Client: A tryptophan on one of the target's strands stands out in this site. The target is a cyclophilin-like domain-containing protein from Streptococcus, and the design is a 66-residue minibinder.

Target sequence: MDQNQDERSDTIRLTVDGQELAVEWEDNQSVAALREHVAEQELTITLTAYEDFEQVGSLGITLPSENSQQTAVPGDIMLYNDSNIVLFYGSNSWSYTNLGHISDSSVDLEDLLDKEEVTVTLSGQD

Starting binder: QNYENLSPEEFMEFMKQVIRELVKEELSPEETRKKFKEKYKEYAPEGYGLGAPYADLEKYLEELLQ

A model of the two together, with the target as the first chain:
Amino acid sequence: MDQNQDERSDTIRLTVDGQELAVEWEDNQSVAALREHVAEQELTITLTAYEDFEQVGSLGITLPSENSQQTAVPGDIMLYNDSNIVLFYGSNSWSYTNLGHISDSSVDLEDLLDKEEVTVTLSGQD
Amino acid sequence: QNYENLSPEEFMEFMKQVIRELVKEELSPEETRKKFKEKYKEYAPEGYGLGAPYADLEKYLEELLQ
């Protein structure tokens, strides 16, 4: 009898090179699994740029996924191959599961992400 | 026959076949990598850029080159 646990008040905190970003996380099983994991253990991930449109790194865990062909746009956060997180600052079409979207209007995504690598943390809210 | 609109999964398998054929040509590793990149750009559906899936194909190529 837990009528109050179907809530979206818990979020995943995302930082990129120490800068916390506002994210609108998706309501799906992948995000739910990620949230459960990071509530117990923060993830620190080095992402690397491929070309000039994405930063990619391994989560170190496999998430449940609902992959579909779609075009990612700047700000999208995607799950690639069930275990890689991708932060987009450009566009690419491929098979992904959508995890969320960086909704922080104060952030210039290219300034933040258009470099060889970034360090990302994913953590639970306290 | 209808390769113009391959899904990501179909395109990955197709490009792995292309890689296997290129490795059989017994070119230098550098020439093989160059030809693979050219074939990817030639065959890729619109919007399939040189992102993480391409890097995974490069890893596959490197495994076959030793």

How does the binder meet that tryptophan?

Consultant: Target W94 is surrounded by the binder's P8, F11 and M12 from helix 1, Y48 from a loop and P53 from helix 3. That loop also hydrogen-bonds to target N92 and S93, while helix 3 lies across target Y50 and Y80. All structures and binding changes here are computed, not measured.

Client: Each round edits the best design so far, the parent sequence. What is the impact of P8→I with F11→M?

Consultant: Predicted binding strength drops sharply. In helix 1, P8 rests against target Q69, W94 and S95, and F11 against W94. The variant has no reliable placement. Proline and phenylalanine may fit around the tryptophan better than their replacements, but their effects can't be separated.

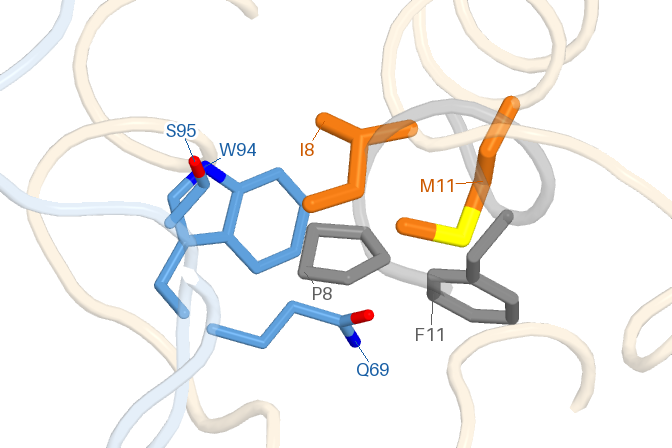
P8→I and F11→M beside target Q69, W94 and S95, with old side chains gray, new ones orange and target residues blue. In every panel, a dashed line is a polar contact in that particular model; the discussion ignores those that don't recur across predictions.

Client: Up, down or flat after Y48→K, P53→S and D56→F?

Consultant: Far down, by prediction. Y48 and P53 both cover target W94, while Y48 hydrogen-bonds to target Q69 and D56 to target Y80. No dependable complex emerges, plausibly because two packing rings go and phenylalanine can't supply aspartate's hydrogen bond.

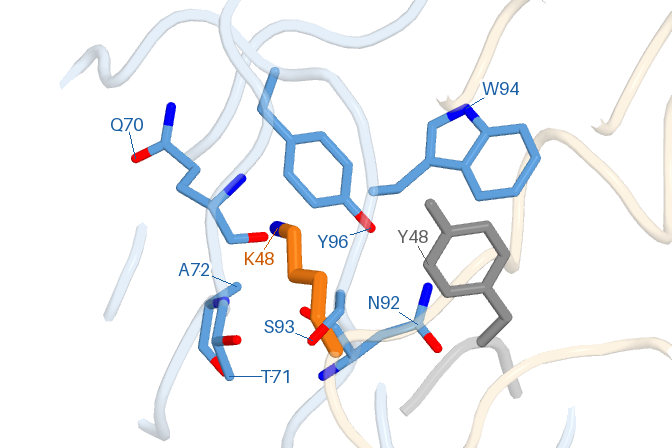
Y48→K, laid onto the parent's pose, near target N92, S93 and W94.

Client: What verdict would you give P29→V with Y48→M?

Consultant: Neutral; modelled binding is about flat, so the parent sequence stays. Position 29, in helix 2, has no lasting target contact either way. M48 gives up tyrosine's contacts with target Q69 and S93 but still leans on W94, which seems enough in this setting.

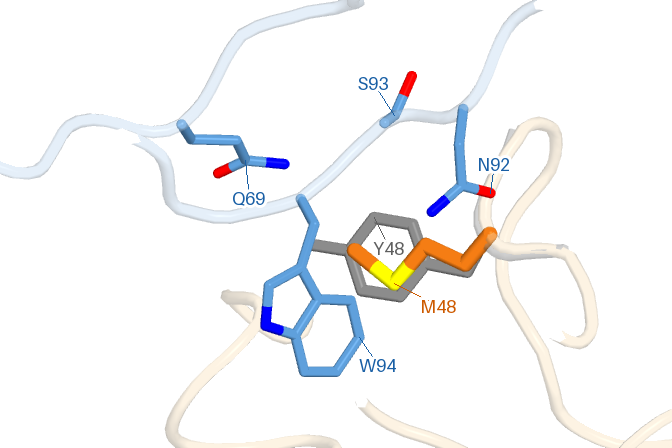
Y48→M beside target Q69, S93 and W94.

Client: True or false: Y40→W with G49→K strengthens binding.

Consultant: True, predicted binding improves, and both edits enter the parent sequence. Position 40, in helix 2, only grazes target W94 before and after. In the loop, K49 keeps glycine's backbone hydrogen bond to target N92, adds packing against target F53 and S91, and bonds to the S91 backbone. Lysine's long hydrocarbon stem and polar tip suit that mixed surface, though W40 may contribute too.

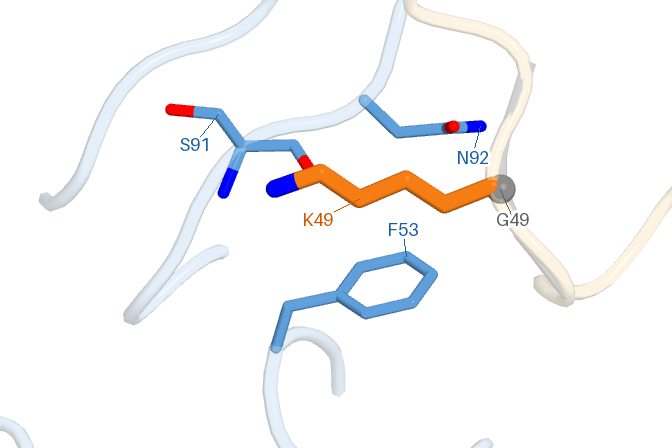
G49→K beside target F53, S91 and N92.

Client: Tighter, looser or the same with W40→V, E46→N and G51→V?

Consultant: Much looser, as modelled. The variant can't be placed with confidence, and the old contacts explain little: W40 brushes target W94, E46 has no steady partner, and G51 skims target Y50, F53 and E54. Perhaps the loop needs glycine's small size, or the fold needs a large residue at 40.

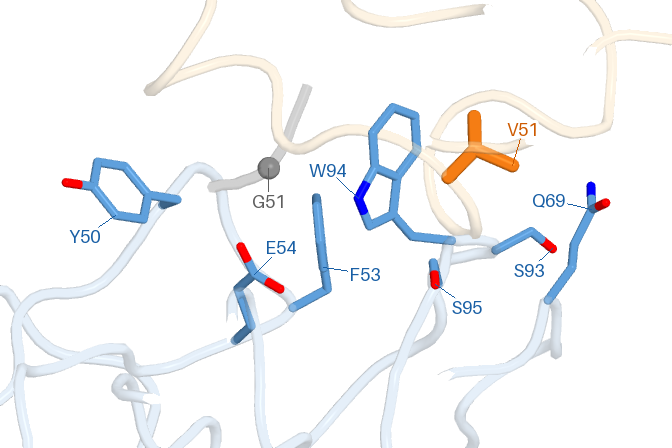
G51→V, laid onto the parent's pose, near target Y50, F53 and E54.

Client: Is Y48→M with A55→G a help, a hindrance or neither?

Consultant: A large predicted hindrance. M48 retains only its packing on target W94, and G55, in helix 3, hardly reaches target Y50, where alanine's methyl sits. The binder shifts, losing the hydrogen bonds from E9, G47 and K49 to target S95, S93 and S91, respectively.

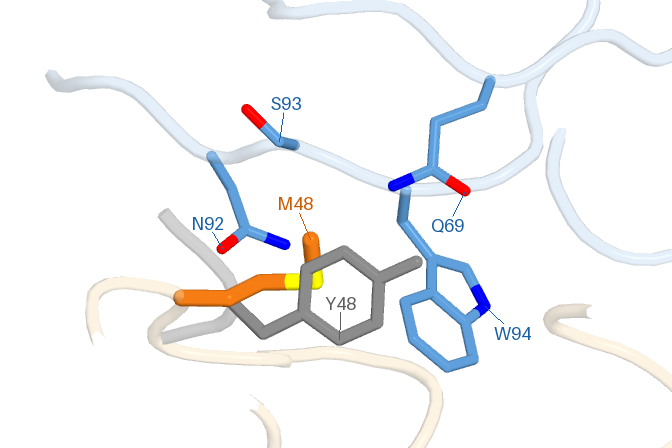
Y48→M near target Q69, N92 and W94.

Client: What do E26→G, L50→M and A55→G do to binding strength?

Consultant: It decreases in the prediction. Loop position 26 makes no steady contact, and M50 lies against target E51 as leucine does. G55 again loses most of the contact with target Y50. Although W40 gains packing on target W94 and D56 a bond to target N81, the missing methyl, or glycine's tendency to loosen helices, may outweigh them.

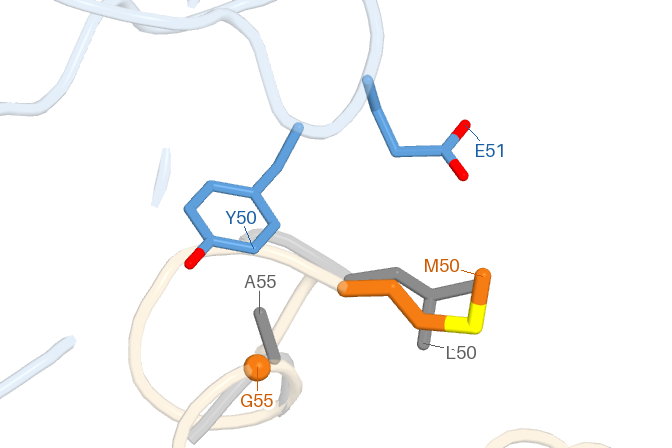
L50→M and A55→G beside target Y50 and E51.

Client: Which way does binding go after E9→Y, F11→W and D56→L?

Consultant: Steeply down, as computed. In the parent sequence, E9 and D56 hydrogen-bond to target S95 and Y80, and F11 meets target W94. The new arrangement is uncertain; losing both carboxylates while enlarging a ring may spoil the fit.

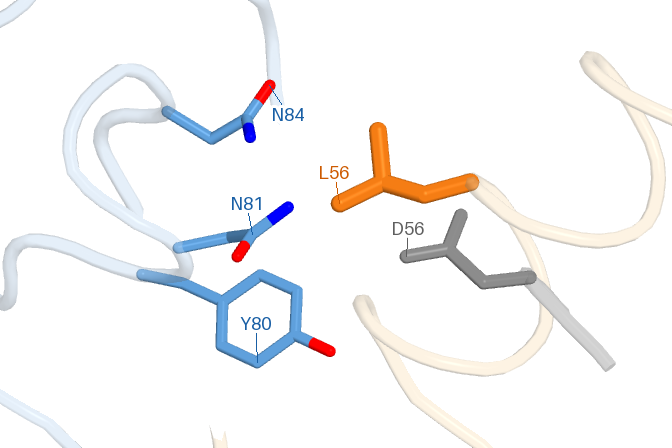
D56→L beside target Y80, N81 and N84.

Client: Your verdict on G47→E, K49→V and A52→P?

Consultant: Very unfavourable; expected binding falls a long way. The old residues make backbone hydrogen bonds to target S93, N92 and E54, respectively, and the variant finds no convincing position. Proline has no backbone NH to donate, so it could break the bond at 52.

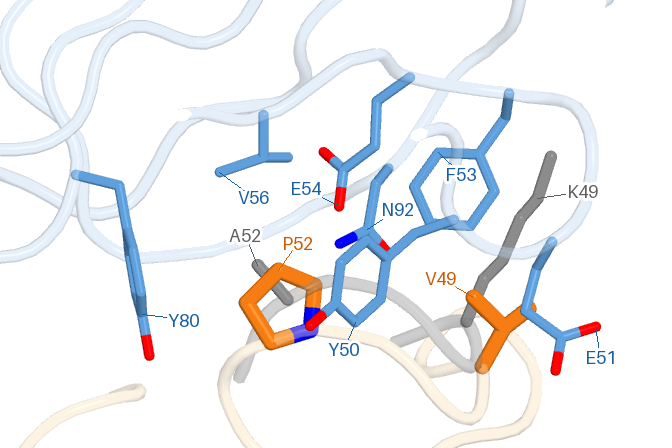
A52→P and K49→V near target Y50, F53, E54 and N92.

Client: True or false: K49→Q with K59→W improves binding.

Consultant: False; predicted binding gets much weaker. Q49 keeps both hydrogen bonds and the contact with target F53, while its other packing moves from target S91 to N92. Position 59, in helix 3, has no steady partner either way. The contacts don't explain so large a drop; removing two positive charges might matter.

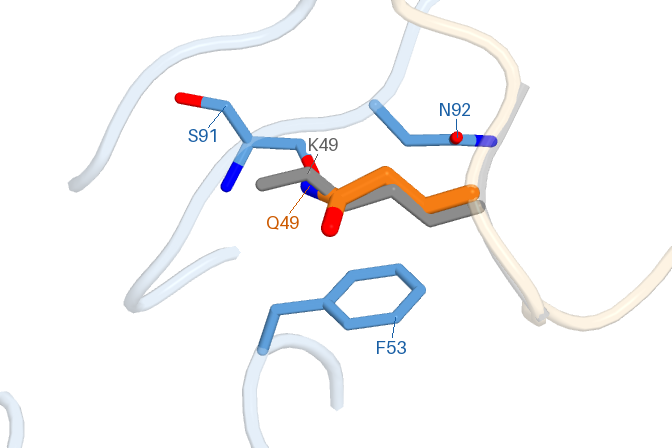
K49→Q beside target F53, S91 and N92.

Client: G47→N with P53→I: tighter, looser or the same?

Consultant: Far looser, by prediction. N47 keeps the backbone bond to target S93 and adds packing and another bond there. I53 still meets target Y80 and W94, though K49 loses its packing on target S91. The contacts alone don't account for this; glycine and proline may favour the backbone shape this stretch needs.

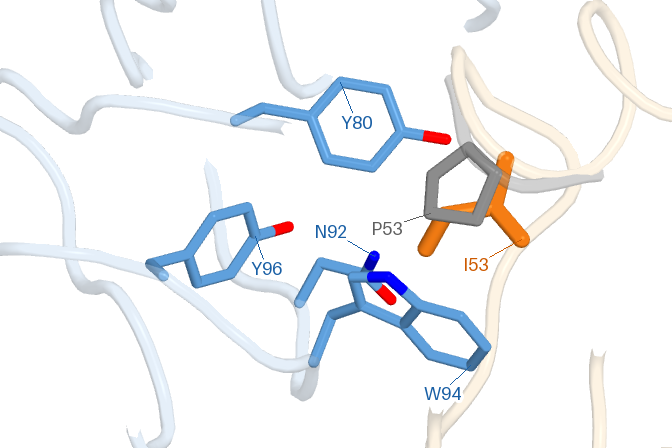
P53→I beside target Y80, N92 and W94.

Client: Do K49→H, L50→A and P53→R help or hinder?

Consultant: They hinder modelled binding severely. The parent sequence has K49 on target F53, L50 on target E51, and P53 against target Y80 and W94. No trustworthy placement remains. A long, charged arginine may be ill suited to proline's seat on those two rings.

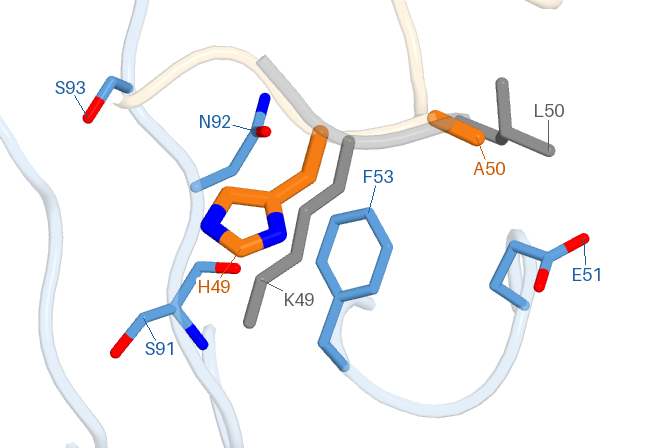
K49→H and L50→A, laid onto the parent's pose, near target E51, F53 and S91.

Client: What is the effect of K49→A with P53→W?

Consultant: Computed binding strength decreases greatly. The new contacts are uncertain, but alanine lacks lysine's reach toward target F53 and S91, and tryptophan may be too bulky beside target Y80 and W94.

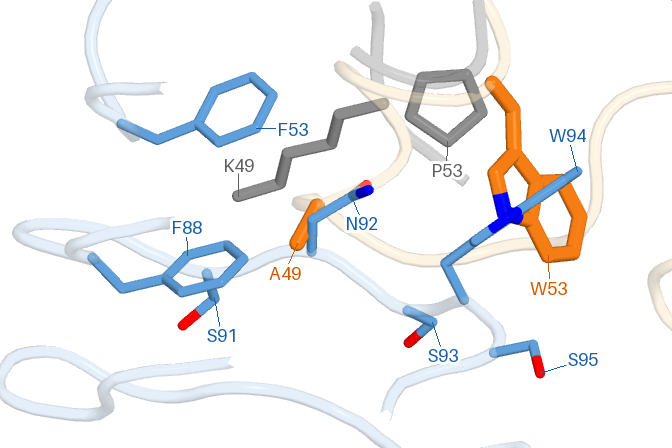
K49→A and P53→W, laid onto the parent's pose, near target F53, S91 and W94.

Client: Up, down or flat for P53→E with A55→D?

Consultant: Well down, in the prediction. Both positions keep their packing, and E53 and D55 add hydrogen bonds to target N92 and Y50, respectively. However, E53 brings a negative charge close to target E54. That repulsion, plus the cost of stripping water from carboxylates, probably outweighs the new bonds.

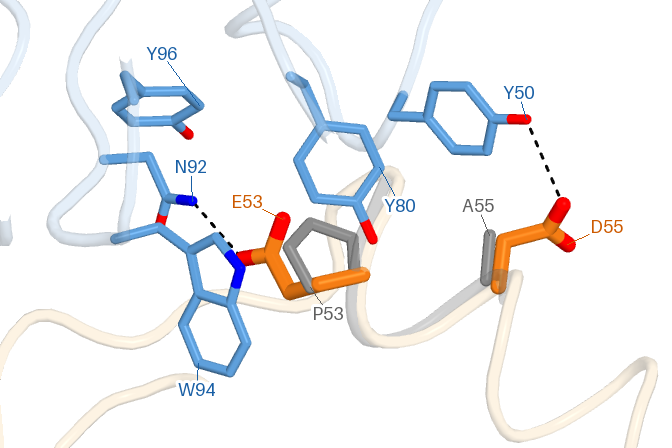
P53→E and A55→D beside target Y50, Y80, N92 and W94.

Client: How would you judge L50→S, A52→G and P53→F?

Consultant: Unfavourable; predicted binding plunges. L50 contacts target E51, A52 nestles against target Y50, V56 and Y80, and P53 meets target Y80 and W94. The variant has no settled position, perhaps because glycine leaves a gap while phenylalanine crowds the neighbouring rings.

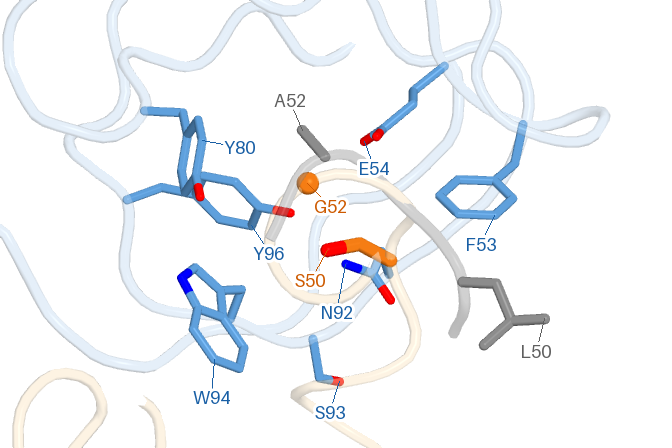
A52→G and L50→S, laid onto the parent's pose, near target F53, E54 and Y80.

Client: True or false: Q1→N, L50→G and A52→R strengthen binding.

Consultant: True, modelled binding improves, and all three join the parent sequence. Position 1 has no steady contact. G50 trades leucine's packing on target E51 for light touches, and K49 loses its bond to target S91. R52 keeps alanine's packing on target Y50, V56 and Y80 and its backbone bond to target E54. Arginine may suit these aromatic and acidic neighbours, and glycine may relax the loop, but neither effect is isolated.

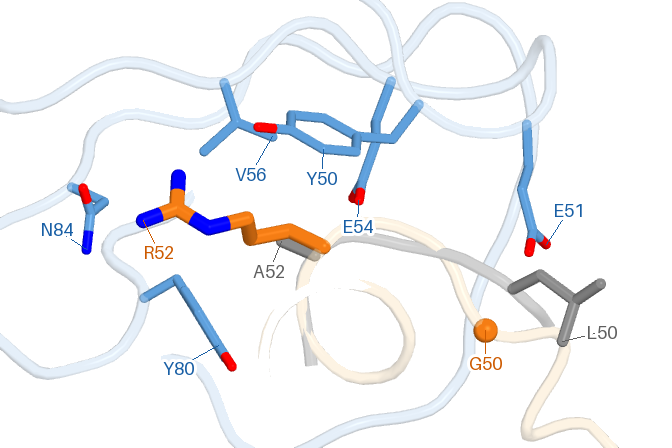
A52→R and L50→G beside target Y50, E51, E54, V56 and Y80.

Client: Tighter, looser or the same after Y48→M and Y54→L?

Consultant: Much looser, as computed. Y48 now lies against target Q69, S93 and W94 and bonds to Q69, while Y54, in helix 3, merely brushes target E51. The variant can't be reliably positioned. Losing the first ring may hurt the interface, and losing the second the binder's own fold.

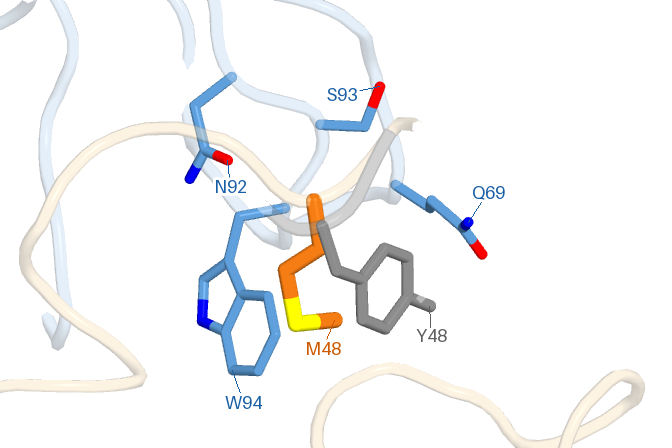
Y48→M, laid onto the parent's pose, near target Q69, S93 and W94.

Client: Q17→K with Y48→M: a help, a hindrance or neither?

Consultant: A major hindrance to predicted binding. No clear placement emerges. Q17, in helix 1, has no steady target contact, so suspicion falls on losing tyrosine's hold on target Q69 and S93. Since the starting design tolerates methionine there, its cost may depend on the surrounding sequence.

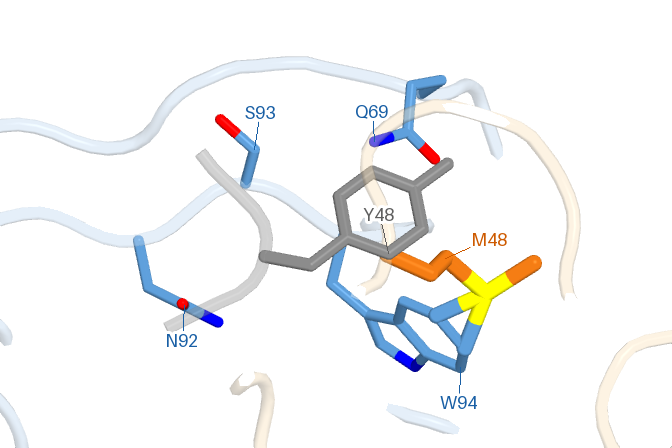
Y48→M beside target Q69, N92, S93 and W94.

Client: What is the impact of P29→V, Y48→M and Y54→L?

Consultant: Expected binding strength decreases sharply, and the complex is again uncertain. Of the three, only Y48 has substantial target contacts. The first two edits are neutral together in the starting design, so Y54→L, the changed parent sequence or both presumably make the difference.

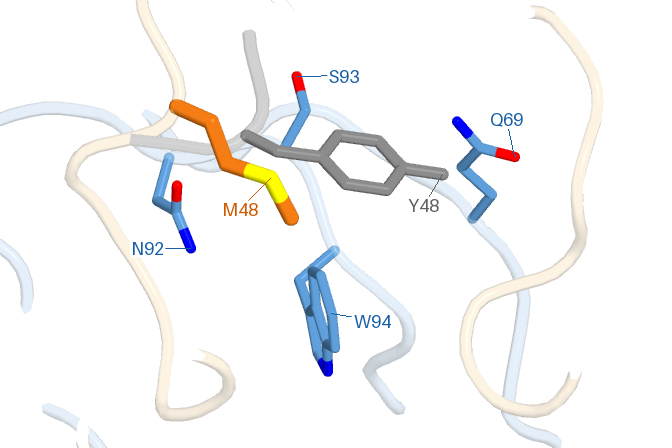
Y48→M, laid onto the parent's pose, beside target Q69, N92 and W94.

Client: Which design is best overall?

Consultant: The one carrying Q1→N, Y40→W, G49→K, L50→G and A52→R. Its predicted binding is far better than the starting design's, and its interface is confidently modelled.

Final binder: NNYENLSPEEFMEFMKQVIRELVKEELSPEETRKKFKEKWKEYAPEGYKGGRPYADLEKYLEELLQ

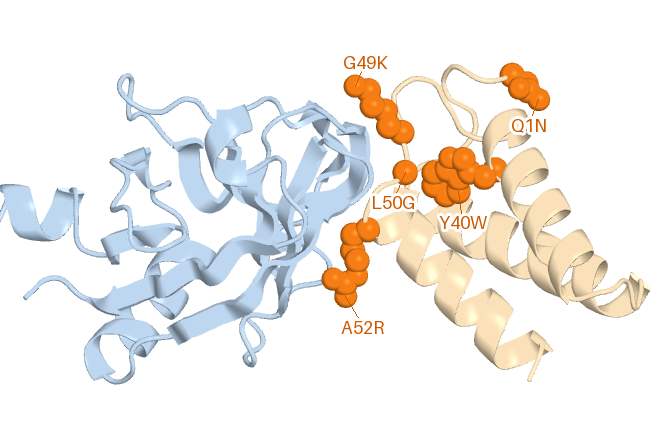
The whole final complex, with the target pale blue, the binder pale orange and side chains that differ from the start as orange spheres.

Client: So what does this target want from a binder?

Consultant: The predictions favour a largely nonpolar cradle for target W94, built from binder P8, F11, M12, Y48 and P53. Around it, the backbones of binder G47, K49, G51 and R52 hydrogen-bond to target S93, N92, E51 and E54, and the acidic E9 and D56 bond to target S95 and Y80. Long, positive side chains appear to suit 49, against target F53, and 52, against target Y50, V56 and Y80, though each arrives with other edits. Alanine at 55 offers a methyl to target Y50.

They disfavour replacing P53, putting negative charge near target E54, trimming A55 to glycine, or giving up glycine at 47 or 51, and tyrosine is safer than methionine at 48. These are inferences from combined edits, but they suggest preserving the shape of the loop and helix 3 before seeking extra hydrogen bonds.